# Side chains at the interface: a minibinder against YbeY

The starting design is a 75-residue minibinder that lays a helix and two loops against its target, the bacterial endoribonuclease YbeY.

Target sequence: MSVEITDEQDIPIDIDCLRSCLQSALGRVGMPDAEVSVLLTGDSRMAELNQTYRDLPETTDVLSFPMEDNLGEPFGCLLGDIVISVPTARQQAAEGLQNEVESLALHGLLHLLGHDHEAEGWESWNIALKELVSDE

Starting binder sequence: PATYRRYFFSRPRARRFVDHLLELHVRLHGSVDDLTVTVRQDPASRLWLVEVIADRPDAALERLFAAGRPRPAPP

Modelled complex:
Amino acid sequence: MSVEITDEQDIPIDIDCLRSCLQSALGRVGMPDAEVSVLLTGDSRMAELNQTYRDLPETTDVLSFPMEDNLGEPFGCLLGDIVISVPTARQQAAEGLQNEVESLALHGLLHLLGHDHEAEGWESWNIALKELVSDE
Amino acid sequence: PATYRRYFFSRPRARRFVDHLLELHVRLHGSVDDLTVTVRQDPASRLWLVEVIADRPDAALERLFAAGRPRPAPP
Repeated sequence: MSVEITDEQDIPIDIDCLRSCLQSALGRVGMPDAEVSVLLTGDSRMAELNQTYRDLPETTDVLSFPMEDNLGEPFGCLLGDIVISVPTARQQAAEGLQNEVESLALHGLLHLLGHDHEAEGWESWNIALKELVSDE
Repeated sequence: PATYRRYFFSRPRARRFVDHLLELHVRLHGSVDDLTVTVRQDPASRLWLVEVIADRPDAALERLFAAGRPRPAPP
């Protein structure tokens, strides 16, 4: 199981805690071998990505980039990428920055899982992820 | 010879794709001696490019490289 985190912004985030949060979520949804990457970035880079990939001119808090294809084994374990704007997360955080970043990462993971599975499984995973966030 | 290009959001993602691609290629063809693989960051976009040069066109590589750039999930 691999959670790769790249931090290209300056606001302190506990990287190990974020990794553990995502690893736990993957385990809880029955995918302990899945691979996910996370990019922690600023509003400038996020706005650029949102414009480039969604044709929207403003920043947002999280974007998810699924692997796009069912490529079969061994590629089925590569879920995709999650991009988070830490400044936006700080601006909207209700219970602290770290908790907000972890919540956005779990939300991004939910989107990656929805692309890899049929719609009928989505509700079960949404519930499982919400329970994980509540236990923290 | 054929050239295949696919962009990834991060270096770890690009590396994992290469690892899996090489595993598949060995399984299908017995070796990877017919491939030249490079991974580099495009400085303008900051995306990570995986480029594979194969001695001959390959249907599995064509499928693996059909998606050239990342695409976001719906909101």

Along the binder's first helix, Arg13 forms a salt bridge with target Asp81, Arg16 pairs with target Glu4 and Glu35, and Phe17 and His20 rest against the target loop around Phe75. Just before that helix, binder Phe9 lies among target Leu39, Leu49, Phe65, Asp81 and Val83. The binder's proline-rich tail runs past target Tyr53, Arg54 and Phe65.

All structures and binding effects described here come from computation, with no experimental measurement. Each variant is built on the current lead, the best design so far, and compared with it.

## 1. Arg27Gln

What happens when Arg27Gln takes a positive charge off the binder's first helix?

Prediction: The substitution is expected to be harmless, with no advantage either. Neither arginine nor glutamine keeps a lasting contact with the target, which suggests that this charge matters little to the interface. The starting design remains the current lead.

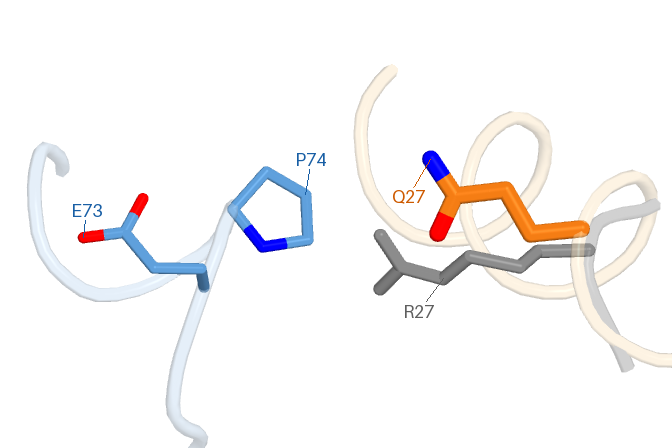
Arg27Gln near target Glu73 and Pro74, with the old side chain in gray, the new one in orange and target residues in blue. In every panel, a dashed line is a polar contact in that particular model; some don't hold up in repeat predictions, and the text doesn't count them.

## 2. Pro72Ser

How does the binder's tail respond to the small, polar side chain of Pro72Ser?

Prediction: This is a predicted loss. Proline sits against target Tyr53, Arg54 and Phe65, and serine plausibly offers too little nonpolar surface for that largely aromatic patch. The variant cannot be placed reliably on the target, however, so its contacts are unknown and the explanation is tentative. The current lead is unchanged.

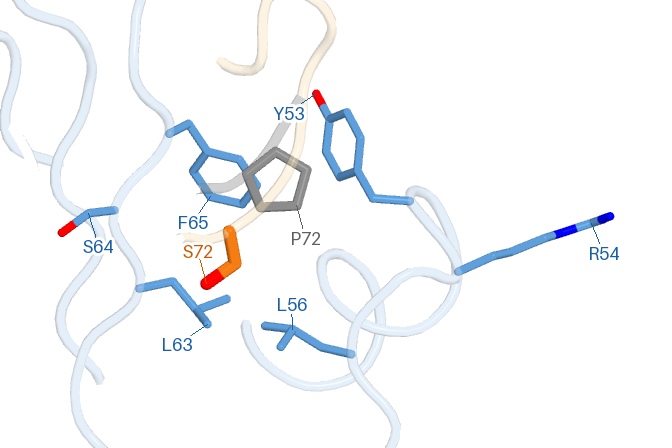
Pro72Ser with nearby target residues, including Tyr53, Arg54, Leu63 and Phe65.

## 3. Ser10Thr + Pro72Val

What if both binder loops receive a branched side chain, through Ser10Thr + Pro72Val?

Prediction: The pair is predicted to strengthen binding. Ser10 only grazes target Ser37 and Asp81, whereas threonine, with its extra methyl group, rests on target Leu39. Val72 keeps proline's partners and adds target Leu63. Better nonpolar packing at either site could explain the gain, so neither substitution gets the credit alone. Both pass into the current lead.

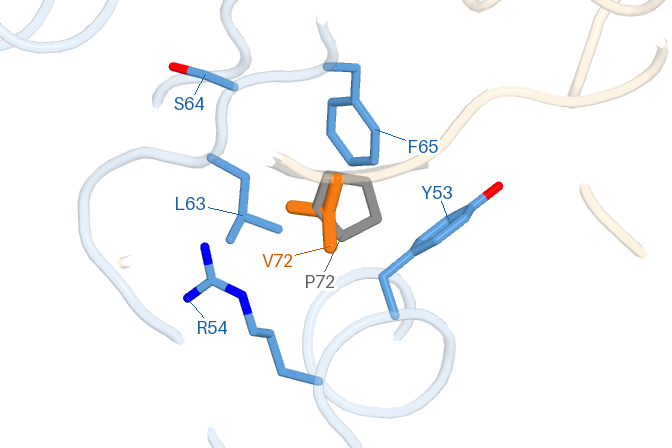
Pro72Val among target Tyr53, Arg54, Leu63, Ser64 and Phe65.

## 4. Arg13Thr

Arg13Thr trades a long, charged side chain in the first helix for a short, neutral one. Which way does the balance tip?

Prediction: The substitution is predicted to stabilize the complex greatly. In the current lead, Arg13 has already lost its original salt bridge and simply leans on target Leu78. Threonine sits against target Asp81 and hydrogen-bonds to it. Nearby, binder Thr10 shifts from target Leu39 to a hydrogen bond with Ser37, and binder Phe8 meets target Met67, although binder Pro70 eases off target Phe65. A compact residue may let this region settle more comfortably. Thr13 is carried forward.

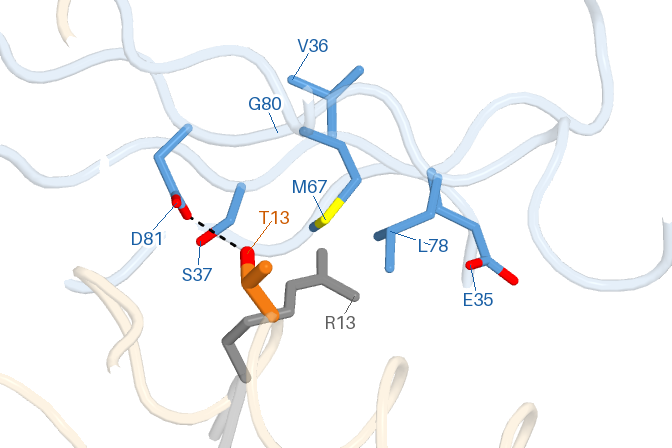
Arg13Thr with surrounding target residues, including Ser37, Leu78, Gly80 and Asp81.

## 5. Leu24Tyr

What does an aromatic ring do farther along the same helix, in Leu24Tyr?

Prediction: Computed binding stays about the same. Leucine only skims target Glu73, Pro74 and Phe75, while tyrosine lies against the latter two. Elsewhere, binder Leu21 reaches target Phe75, but binder Arg16 loses contact with target Glu4 and the Val36 backbone. These changes may cancel out, and the current lead keeps Leu24.

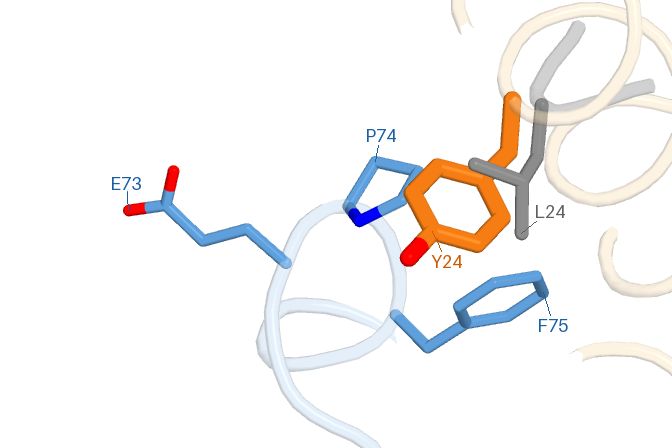
Leu24Tyr beside target Glu73, Pro74 and Phe75.

## 6. Pro12Glu

What follows when Pro12Glu puts an acid near the start of the first helix?

Prediction: The change is predicted to be harmless, though no improvement. Both residues touch target Glu4, and glutamate brings a like charge close to it. A flexible side chain can often turn its charge toward water, which might explain why the repulsion costs so little. Pro12 stays.

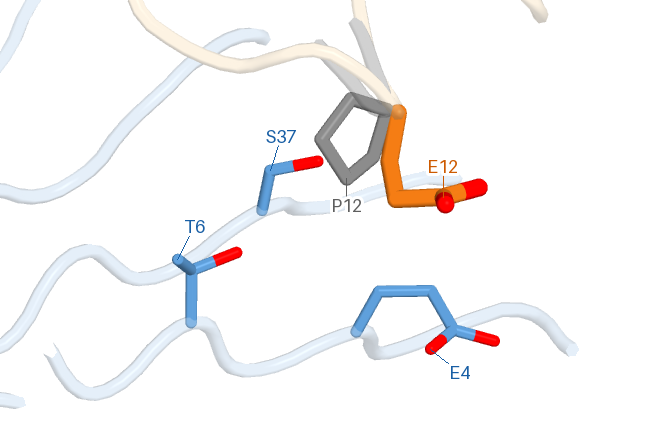
Pro12Glu next to target Glu4, Thr6 and Ser37.

## 7. Phe17Asp

And what about an acid in the middle of that helix, with Phe17Asp?

Prediction: This variant is predicted to weaken binding severely. Phenylalanine presses against target Phe75, whereas aspartate finds no stable partner. Binder Thr10 and Thr13 also lose their hydrogen bonds to target Asp81. The likely problem is that a charged group, costly to strip of water, now faces a nonpolar surface. The current lead retains Phe17.

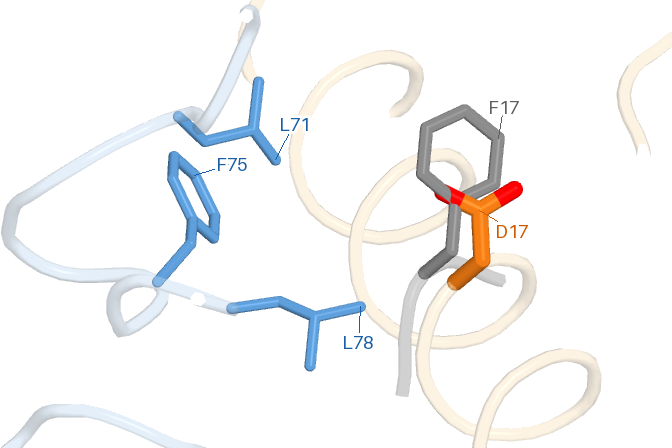
Phe17Asp facing target Leu71, Phe75 and Leu78.

## 8. Arg63Tyr

On the binder's second helix, how does Arg63Tyr fare?

Prediction: It is predicted to destabilize the complex. Arginine merely brushes target Leu71, while tyrosine lies against Asn70 and Leu71 and hydrogen-bonds to the Asn70 backbone. Binder Arg16 does slip off target Glu4, but the contacts do not clearly explain the loss. Arg63 is kept.

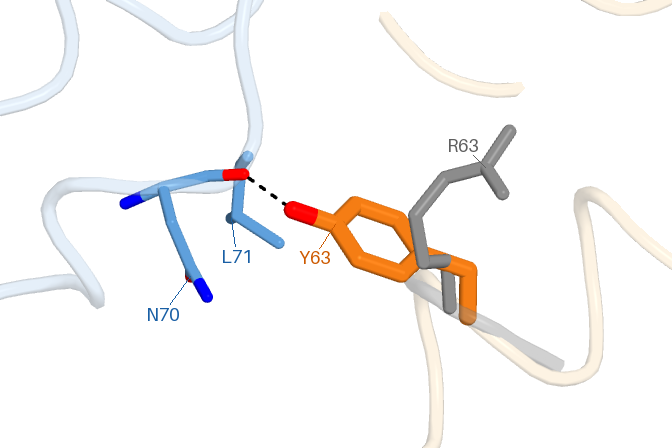
Arg63Tyr alongside target Asn70 and Leu71.

## 9. Pro70Ala

Pro70Ala replaces a proline ring in the tail with a methyl group. Does it matter?

Prediction: The result is a large predicted loss. Pro70 makes only glancing contact with target Tyr53 and Phe65, and alanine makes none that lasts. The effects spread, as binder Val72 loses target Leu63 and binder Leu64 loses target Leu71. Because proline restricts backbone rotation, it may be holding the tail in a shape that positions other residues. Pro70 stays in the current lead.

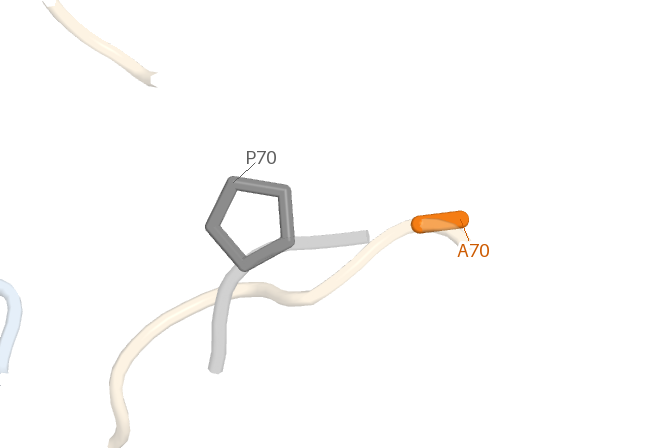
Pro70Ala, with the old binder superimposed on the new pose and no target residue near enough to be drawn.

## 10. Ala73Met

What comes of a longer side chain near the end of the tail, as in Ala73Met?

Prediction: The substitution is predicted to be harmful. Alanine touches target Ser64 and Pro66, and its backbone hydrogen-bonds to target Arg54 and the Ser64 backbone. Methionine keeps most of this and reaches target His111 and His115, but gives up the bond to Arg54. That backbone anchor may be worth more than the added packing. Ala73 remains.

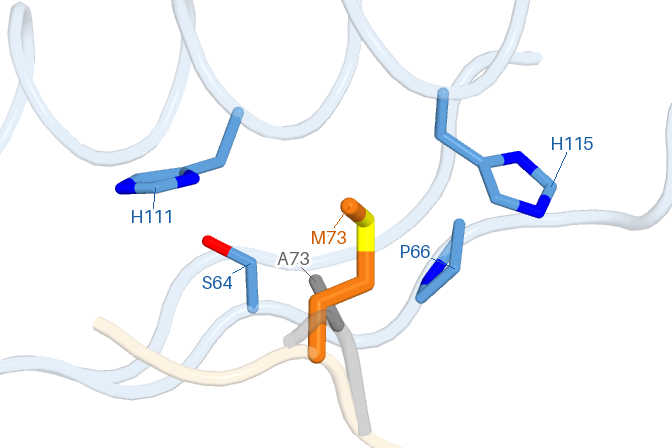
Ala73Met with target Ser64, Pro66, His111 and His115.

## 11. Pro70Ile

How does a bulky nonpolar residue compare with proline in Pro70Ile?

Prediction: Isoleucine is predicted to weaken binding. It settles against target Tyr53 and Phe65, which proline only grazes, yet binder Thr10, Thr13 and Arg16 lose packing against target Ser37, Asp81 and Glu4, respectively. As with alanine, the outcome suggests that proline supplies a backbone shape for which local contact cannot fully compensate. The current lead stands.

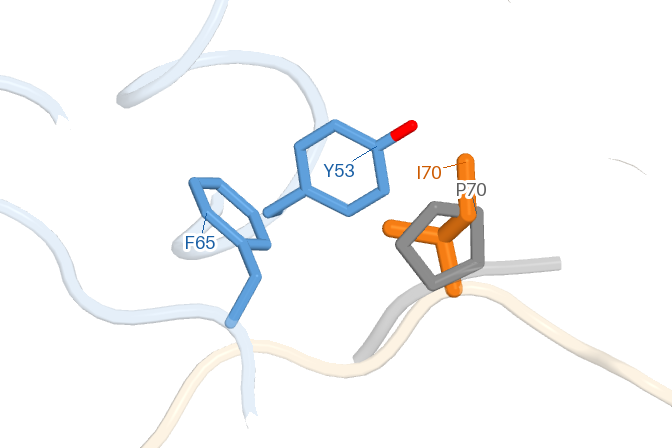
Pro70Ile against target Tyr53 and Phe65.

## 12. Phe9Ile

In the loop before the first helix, what is the effect of trading a ring for a smaller, branched group through Phe9Ile?

Prediction: This brings a large predicted gain. Phenylalanine contacts target Leu49, Tyr53, Phe65 and Asp81, and isoleucine keeps only Phe65 and Asp81. However, binder Pro70 now rests on target Tyr53 and Phe65, and binder Phe17 reaches target Met67. One reading is that the ring crowds a surface it shares with the tail, and isoleucine makes room. Ile9 joins the current lead.

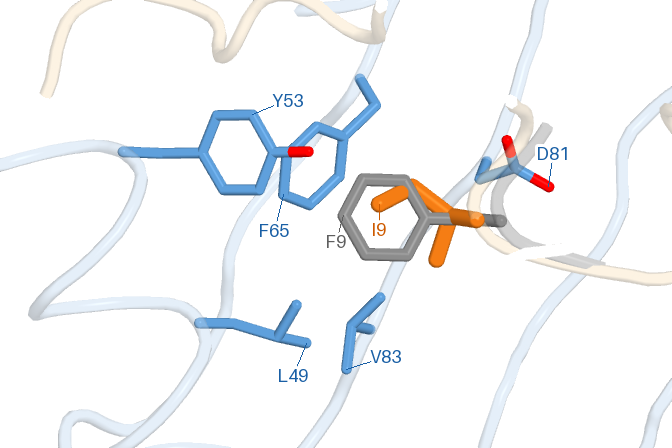
Phe9Ile among target Leu49, Tyr53, Phe65, Asp81 and Val83.

## 13. Thr13Ile

Thr13Ile keeps a branched side chain in the first helix but removes its hydroxyl. What difference does that make?

Prediction: Modelled binding is essentially unchanged. The hydrogen bond to target Asp81 disappears, while isoleucine fits against target Ser37, Leu78, Gly80 and Asp81. The bond therefore seems replaceable by packing, and threonine's advantage over arginine may lie in being compact, branched and neutral. The current lead keeps Thr13.

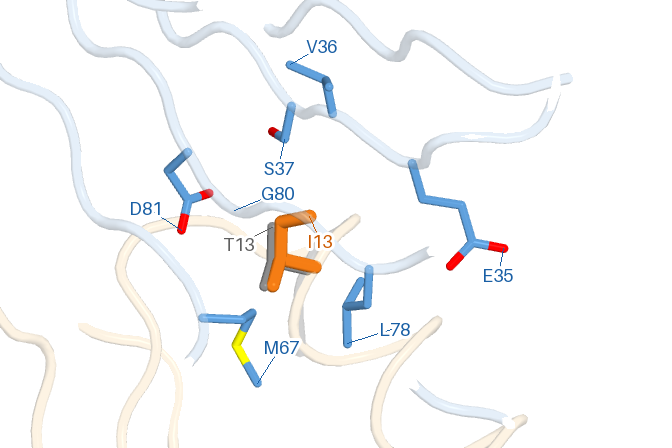
Thr13Ile with neighboring target residues, including Ser37, Leu78, Gly80 and Asp81.

## 14. Pro70Tyr

What if Pro70Tyr gives the tail a side chain that can both pack and hydrogen-bond?

Prediction: Tyrosine is predicted to destabilize the complex. It preserves proline's contacts with target Tyr53 and Phe65 and adds a hydrogen bond to target Asp81. Yet binder Ala73 loses its backbone bond to target Arg54 and its packing against Ser64, and binder Phe17 parts from target Met67. Again the tail appears to sit less well without proline, so Pro70 is retained.

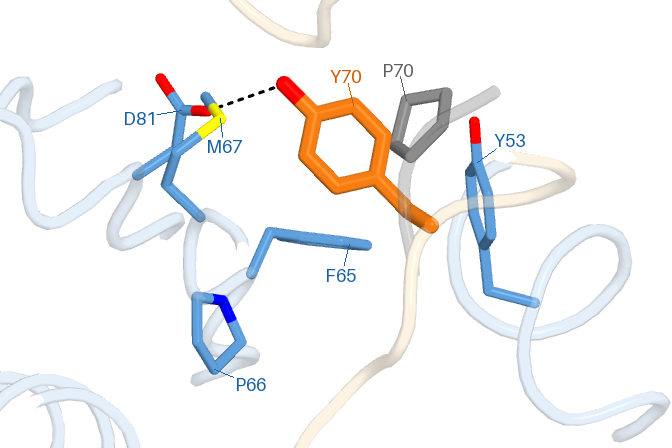
Pro70Tyr near target Tyr53, Phe65, Pro66, Met67 and Asp81.

## 15. Thr10Arg + Arg63Gln

Thr10Arg + Arg63Gln adds a positive charge before the first helix and removes one from the second. What is the net effect?

Prediction: Together they are predicted to be very harmful. Thr10 hydrogen-bonds to target Ser37 and Asp81. Arginine keeps the Ser37 bond and reaches target Thr6 and Leu39, but only rests against Asp81, despite their opposite charges. Binder Ile9 also loses contact with that aspartate. Meanwhile, Gln63 lacks the hydrogen bond that Arg63 now makes to the backbone of target Leu71. Crowding at position 10, the lost bond at 63, or both could be responsible. Neither substitution is kept.

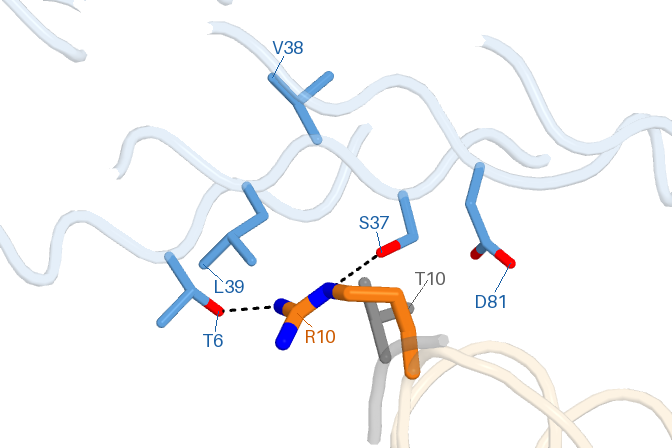
Thr10Arg beside target Thr6, Ser37, Val38, Leu39 and Asp81.

## 16. Phe17Ile

How does the first helix respond when Phe17Ile replaces an aromatic side chain with an aliphatic one?

Prediction: The exchange is predicted to leave binding about level. Phenylalanine lies against target Met67 and Phe75, and isoleucine against Phe75 and Leu78. Binder Leu21 and Leu24 also close in on target Phe75, while binder Glu23 and Arg63 lose their holds on the same target loop. Set beside the aspartate result, this suggests that position 17 needs nonpolar character more than a ring. Phe17 stays.

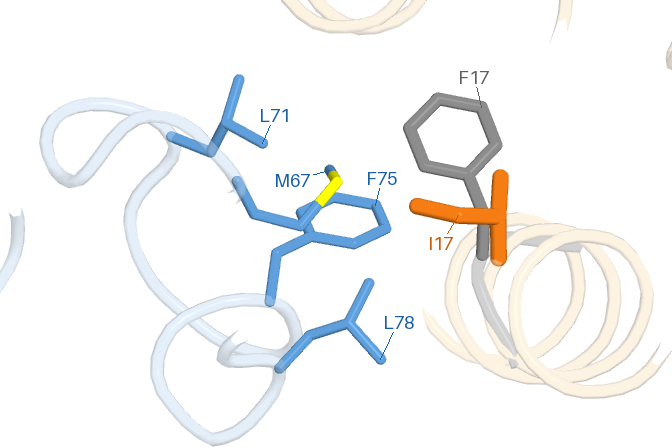
Phe17Ile facing target Met67, Leu71, Phe75 and Leu78.

## What YbeY wants from a binder

The best design overall is variant 12, which carries Phe9Ile + Ser10Thr + Arg13Thr + Pro72Val. It shows a large predicted gain over the start, and its interface is modelled with confidence.

Final binder sequence: PATYRRYFITRPTARRFVDHLLELHVRLHGSVDDLTVTVRQDPASRLWLVEVIADRPDAALERLFAAGRPRVAPP

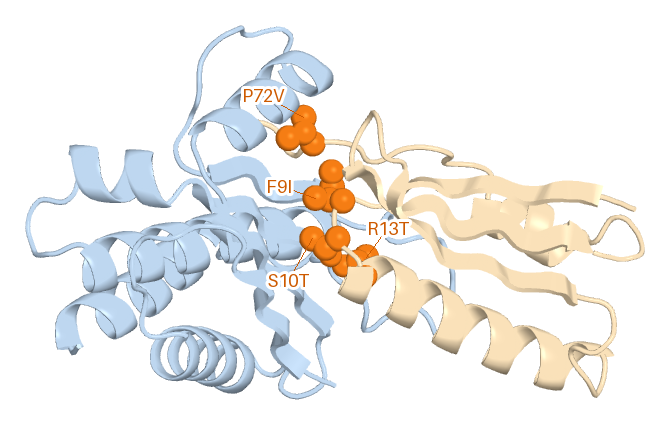
The whole final complex, with the target in pale blue, the binder in pale orange and the side chains that differ from the start as orange spheres.

Around target Ser37, Phe65 and Asp81, the predictions favor compact, branched, uncharged binder residues: isoleucine at 9 and threonine or isoleucine at 13. Thr10 fits this pattern, although it is only ever changed alongside another position. Opposite target Phe75, they favor a nonpolar residue at binder position 17, either phenylalanine or isoleucine. Binder Arg16, His20 and Leu64 also line the modelled interface but are not varied, while positions 12, 24 and 27 tolerate the substitutions tried.

In the binder's tail, the predictions favor proline at 70, a nonpolar residue such as valine at 72, and a small alanine at 73, whose backbone bonds to target Arg54 and Ser64.

They argue against an acid at binder position 17, serine at 72, replacing Pro70, and bulky choices such as Phe9, Arg13, Tyr63 or Met73. Extra contact by one side chain often brings no predicted gain on this target, so each substitution is best judged by how the rest of the interface sits around it.